The target was an ABM domain-containing protein from the Terrabacteria group.

Target sequence: MVTVGFLIQFEAKPGKEADVEQELKKALAVVQKEPATIAWFAARMGHSKYVVFDVFPDEEGRQAHFNANAAALQAAGSELFVEGSLVLERVDILAAKLPE

Starting minibinder sequence: SNFKDLLPQEQFFIMLFNGGKGFSAAEQERAARAALDAVDDEDSKEFVLALLQLFLKQAKAKGDPELIRIAEDLLREHDRRFN

Modelled complex:
């Protein structure tokens, strides 16, 4: 059962879209090894805007994911994201349908 | 906005990601110190170290001597507390 998540949004600098997408693929490899990250989605919205949505059973799992990934997001984002475009929101999961 | 509901280390992370825009030097120091004070395990210790190093890098890039001093002081404090 998932109860909490993060909603993360950002915009790639012009010409950096492929580099952002490569960094998201690298992040997937880390996330695949995280037992508390129940589902993780990285998506493009239009040409250069991105959303990451992920869900966890509880606050402990959410904190573990943040601690494992935030430094890499910061390092990538300082080079690749439009300054000021990063949104990070803690969310409560009201309803979920996950694969069986 | 959900910003005020973030944990101190998440708030410092977002502030630095946005280049300190909209924050005075005193507010930036307060956010950085709150993140340091919230360290409670090895992972958060290492994460806050990385954030303080980024804070110093941004301060130097801006050429802001007050922010440089704040970042250097907090890096020394991190070292004193955990090494």
């Amino acid at each position: 059962m998932v109860t909490v998540g993060f909603l993360i949004q950002f915009e790639a600098k012009p010409g950096k879209e492929a580099d952002v997408e490569q960094e998201l693929k690298k992040a997937l490899a880390v996330v695949q090894k995280e037992p508390a990250t129940i589902a993780w989605f990285a998506a493009r919205m239009g040409h250069s805007k991105y959303v990451v949505f992920d869900v966890f059973p509880d606050e402990e799992g959410r904190q573990a994911h943040f601690n494992a990934n935030a430094a890499a997001l910061q390092a990538a984002g300082s080079e690749l994201f439009v300054e000021g475009s990063l949104v990070l929101e803690r969310v409560d999961i009201l309803a979920a349908k996950l694969p069986e | 906005s959900n910003f005020k509901d973030l944990l101190p280390q998440e708030q410092f992370f977002i502030m630095l990601f946005n280049g300190g825009k909209g924050f005075s030097a005193a507010e930036q120091e307060r956010a950085a110190r709150a993140a340091l004070d919230a360290v409670d395990d090895e992972d958060s210790k290492e994460f806050v170290l990385a954030l303080l190093q980024l804070f110093l890098k941004q301060a130097k890039a801006k050429g802001d001597p007050e922010l440089i001093r704040i970042a250097e002081d907090l890096l020394r404090e991190h070292d004193r507390r955990f090494n």

Every structure and binding outcome here was computed by a model, and none was measured.

## Trial 1: F47V

F47, on the binder's third helix, rested against the target's helical residues F66, A70 and A71. Predicted binding under F47V was greatly improved, and this variant became the current lead.

V47 touched the target's N67 instead, while the binder's Q9 and L16 reached the target's F66 and Q74, respectively. My reading is that removing the bulky ring let the first helix settle against the target.

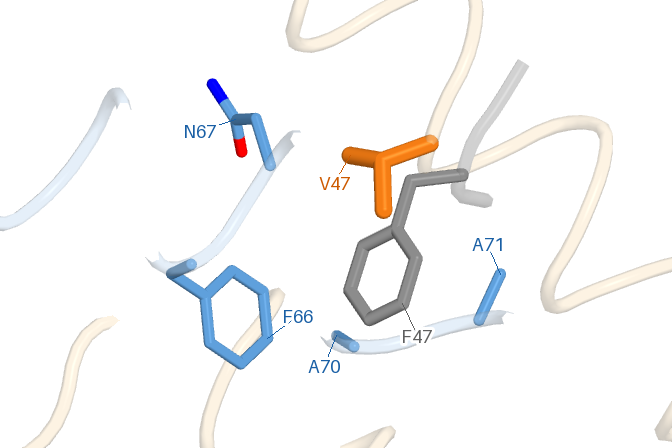
F47V beside the target's F66, N67, A70 and A71, with the old side chain gray, the new one orange and target residues blue. Only one of the repeated predictions is pictured each time, with dashes for its possible hydrogen bonds; a bond that most other predictions lack is treated as absent in the text.

## Trial 2: L16Y and S44T

The binder's L16, on the first helix, leaned on the target's Q74, and S44, on the third, grazed the target's N67. I'd call L16Y with S44T a predicted loser for binding, so the lead stood.

Y16 added a backbone hydrogen bond to Q74, and T44 still only grazed N67. Those contacts didn't explain the loss.

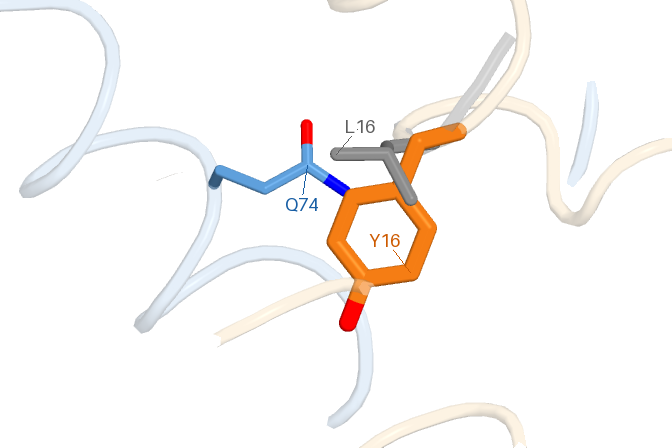
L16Y beside the target's Q74.

## Trial 3: F13I and L54Y

The first helix's F13 lay among the target's F66, A70, L73, Q74 and L86, while the third helix's L54 met the target's A71, Q74 and A75. Relative to the current lead, F13I with L54Y made the modelled interaction weaker, and both were dropped.

I13 kept only F66 and L73, and Y54 touched the target's Q74 and S78. Isoleucine probably covered this largely nonpolar patch less well, though either mutation could have been responsible.

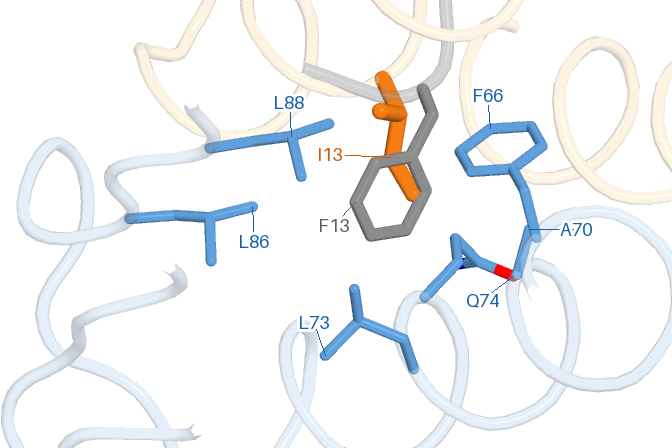
F13I among the target's F66, A70, L73, Q74, L86 and L88.

## Trial 4: L54A and L74V

The binder's L54 sat against the target's A71, Q74 and A75, while its own L74, on the fourth helix, had no lasting target contact. Predicted binding under L54A with L74V was preserved, and the lead stayed.

A54 retained just Q74, and V74 remained out of contact. The leucine's extra reach at position 54 seemed dispensable.

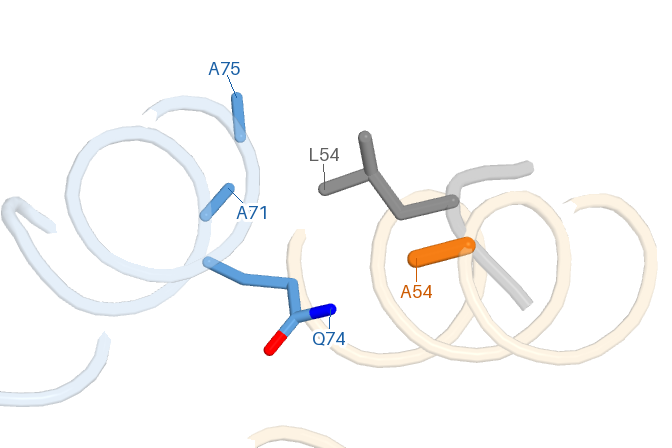
L54A beside the target's A71, Q74 and A75.

## Trial 5: F17M and D43G

F17, on the first helix, touched the target's L73, Q74, G77, F81 and L86, with a backbone hydrogen bond to Q74. D43, on the third, met the target's N67. I'd call F17M with D43G a big predicted winner, and both entered the current lead.

M17 kept Q74, F81 and L86, G43 only brushed N67, and the binder's E10 gained packing against the target's R90. A flexible methionine, or less crowding near N67, may have eased the fit, but this trial couldn't separate them.

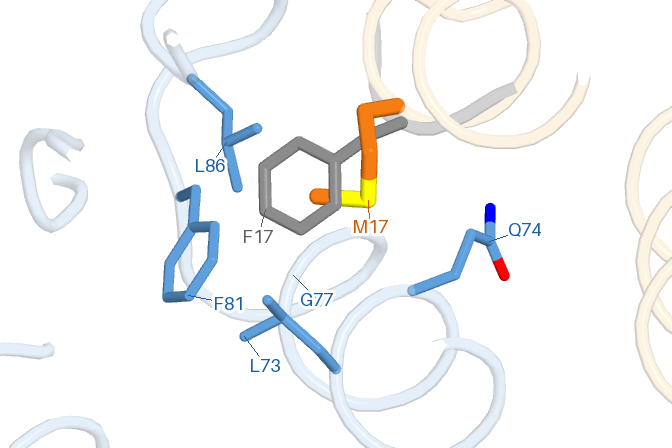
F17M among the target's L73, Q74, G77, F81 and L86.

## Trial 6: I14L

The first helix's I14 rested on L88, in a target strand. Relative to the current lead, I14L made the computed interaction neither stronger nor weaker, and it wasn't kept.

L14 touched the same residue, which suggested that the branching of this hydrophobic side chain mattered little.

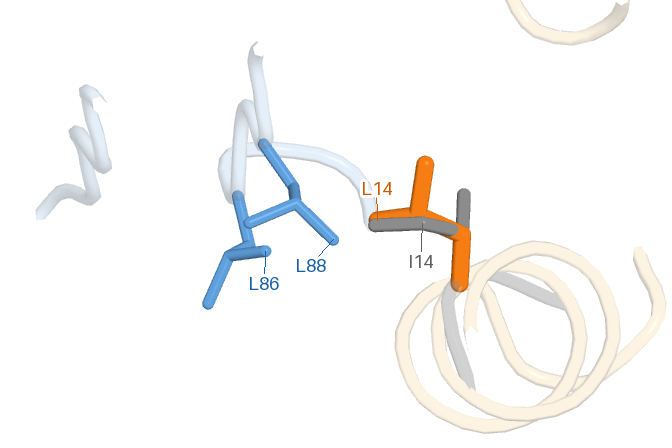
I14L beside the target's L86 and L88.

## Trial 7: N2I and Q9Y

N2, in the binder's opening loop, skimmed the target's E89, and the first helix's Q9 lay against the target's F66. Predicted binding under N2I with Q9Y was severely impaired, so the lead held.

I2 had no stable contact, and Y9 stayed on F66. The binder's S1 lost its backbone hydrogen bond to E89, and E10 lost its packing against the target's L88 and R90. Either mutation might have loosened the hold on that strand.

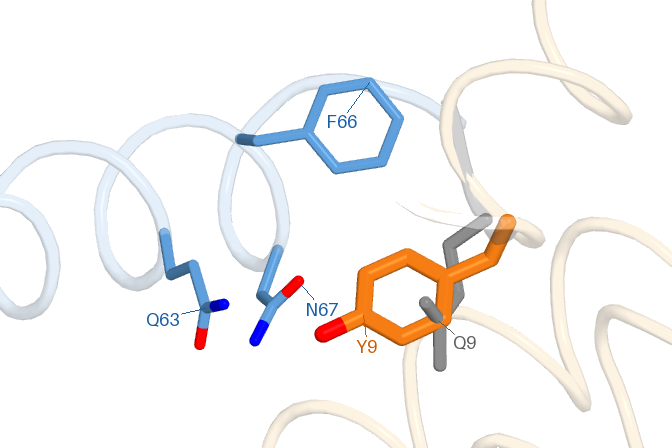
Q9Y beside the target's Q63, F66 and N67.

## Trial 8: S1R and L54Y

The binder's terminal S1 formed hydrogen bonds with the target's E89 and R90, while L54 met the target's A71, Q74 and A75. I'd call S1R with L54Y neutral for predicted binding, and neither went forward.

R1 found no steady partner, and Y54 touched the target's Q74 and S78. The serine's bonds looked expendable, and the tolerance of Y54 cast more suspicion on F13I in trial 3.

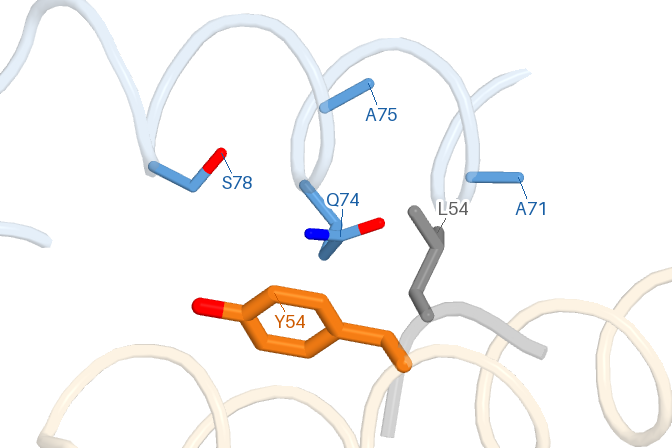
L54Y beside the target's A71, Q74, A75 and S78.

## Trial 9: G43T

G43, on the binder's third helix, scarcely reached the target's N67. Relative to the current lead, G43T made the predicted interaction much weaker, so glycine stayed.

And yet T43 gained a hydrogen bond to N67. I suspect that fitting a branched side chain here cost more than the bond repaid, which would also agree with the gain when aspartate was removed in trial 5.

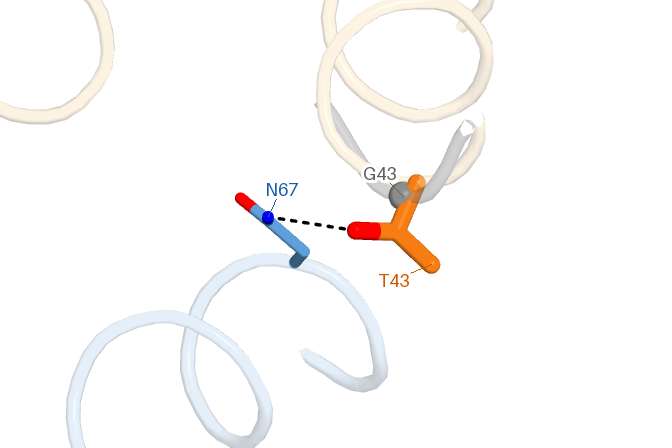
G43T beside the target's N67.

## Trial 10: L6R and E10R

The opening loop's L6 lay on the target's L88 and R90. The first helix's E10 touched both, along with the target's F6 and F66, and formed a salt bridge with R90 despite sitting near the target's acidic E59. Modelled binding under L6R with E10R was badly impaired, and the pair was discarded.

The variant couldn't be placed reliably, so its contacts were unknown. Replacing a salt bridge and a hydrophobic contact with positive charges beside R90 plausibly caused repulsion.

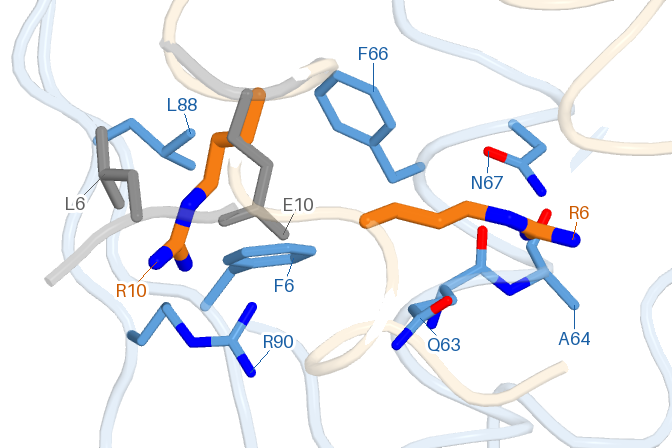
L6R and E10R, laid onto the earlier design's pose, near the target's F6, Q63, F66, L88 and R90.

## Trial 11: L54F

The binder's L54 still sat along the target's A71, Q74 and A75. I'd call L54F neutral for computed binding, and the lead was unchanged.

Like tyrosine, F54 touched the target's Q74 and S78. This spot apparently accepted a ring without rewarding it.

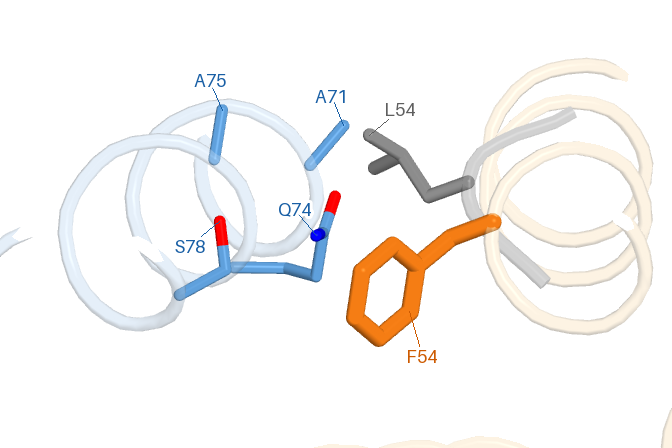
L54F beside the target's A71, Q74, A75 and S78.

## Trial 12: I14M and L54A

The binder's I14 touched the target's L88, and L54 met the target's A71, Q74 and A75. Together, I14M and L54A made the predicted interaction stronger than the current lead's, and both were carried forward.

M14 spanned the target's L86 and L88, while A54 kept only Q74. Methionine's longer reach was a plausible cause, given the neutral result with L54A in trial 4, but neither mutation was tried alone.

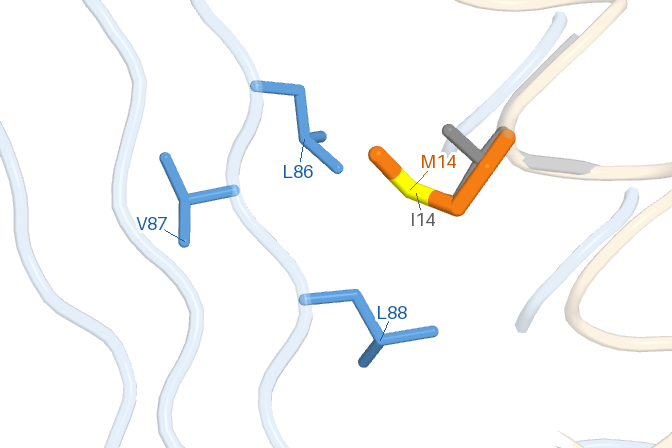
I14M beside the target's L86, V87 and L88.

## Trial 13: G19Y

G19, in a binder loop, made glancing contact with E83, in a target loop. Predicted binding under G19Y was preserved, and the lead kept its glycine.

Y19 lay against E83, but a ring on a charged, probably exposed side chain may have offered little.

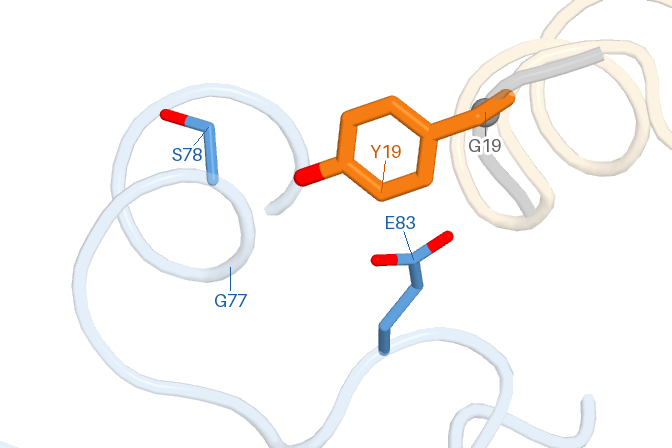
G19Y near the target's G77, S78 and E83.

## Trial 14: L7Q and F13I

The opening loop's L7 touched the target's Q63 and R90, while F13 covered the target's F66, A70, L73, Q74, L86 and L88. I'd call L7Q with F13I a loser for modelled binding, and the lead remained.

Q7 kept only R90, and I13 lost L73, L86 and L88. As in trial 3, reduced hydrophobic coverage was a likely cause, though F13I again had a companion.

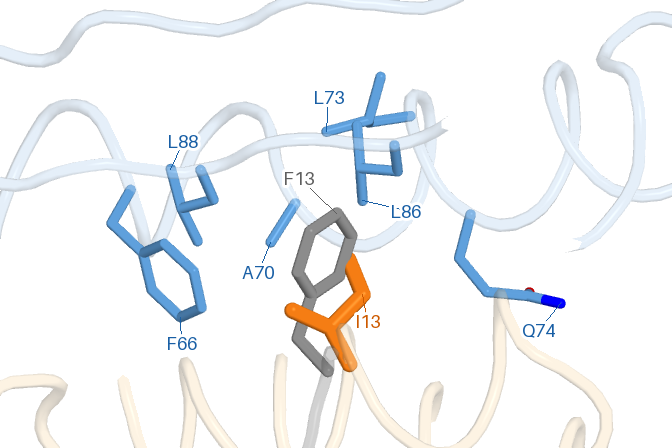
F13I among the target's F66, A70, L73, Q74, L86 and L88.

## Trial 15: L7Q and A54L

The binder's L7 rested on the target's Q63 and R90, and A54 on the target's Q74. Relative to the current lead, L7Q with A54L made the predicted interaction weaker, so neither was adopted.

Q7 merely skimmed the target's E59, Q63 and R90, while L54 regained the target's A71 and A75. Glutamine may have suited the loop poorly, but I couldn't rule out a cost from the restored leucine.

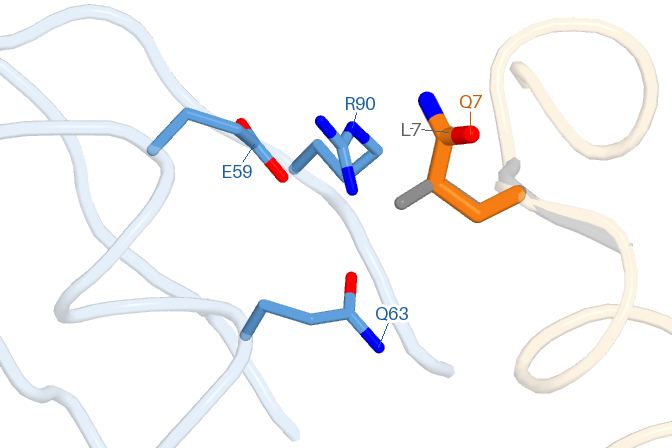
L7Q beside the target's E59, Q63 and R90.

## Trial 16: L7G

L7G removed the binder side chain that lay against the target's Q63 and R90. Predicted binding was preserved, and the lead stayed as it was.

G7 hardly reached R90, while the binder's Q9 gained a hydrogen bond to Q63. Either the leucine contributed little, or small adjustments made up for it.

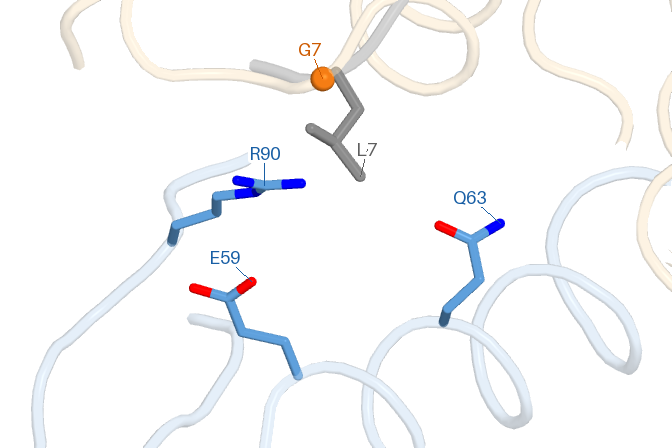
L7G beside the target's E59, Q63 and R90.

## Trial 17: Q9I and F13H

The binder's Q9 and F13 shared the target's F66, with F13 also covering A70, L73, Q74, L86 and L88. I'd call Q9I with F13H a predicted loser, and both were left behind.

I9 stayed on F66. H13 kept F66, A70 and L73 and hydrogen-bonded to A70's backbone, but lost the rest. A polar ring probably suited this greasy patch less well, although Q9I may have contributed.

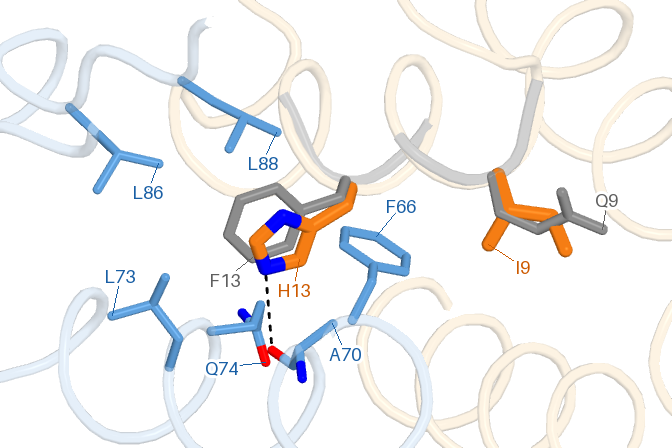
F13H and Q9I near the target's F66, A70, L73, Q74, L86 and L88.

## What the predictions favored

The best design came from trial 12. It carried I14M, F17M, D43G, F47V and L54A, and was predicted to bind far better than the start, with a confidently modelled interface.

Final sequence: SNFKDLLPQEQFFMMLMNGGKGFSAAEQERAARAALDAVDDEGSKEVVLALLQAFLKQAKAKGDPELIRIAEDLLREHDRRFN

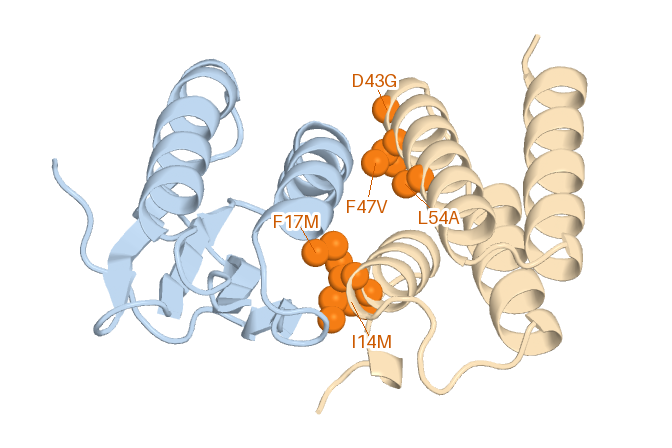
The final complex, with the target pale blue, the binder pale orange and side chains that differ from the start as orange spheres.

So what did this target want? The predictions favored a first helix that laid hydrophobic side chains across the target's F66, L73, F81, L86 and L88, with phenylalanine at binder position 13 and methionines at 14 and 17. Beside them, the binder's L6 and E10 held the target's R90 through packing and a salt bridge, and Q9 met F66. These preferences came largely from paired mutations, so individual credit remained uncertain. The binder's K21 also formed a salt bridge with the target's E83, but was never varied.

On the third helix, the predictions favored small residues facing the target's N67, namely glycine at 43 and valine at 47. Binder positions 1, 19 and 54 looked permissive, and 7 tolerated glycine, though both variants with glutamine there fared worse.

The predictions argued against threonine at 43, phenylalanine at 47, arginines at 6 and 10 together, and the pairs that replaced Q9 or F13. An added hydrogen bond was no guarantee of better predicted binding.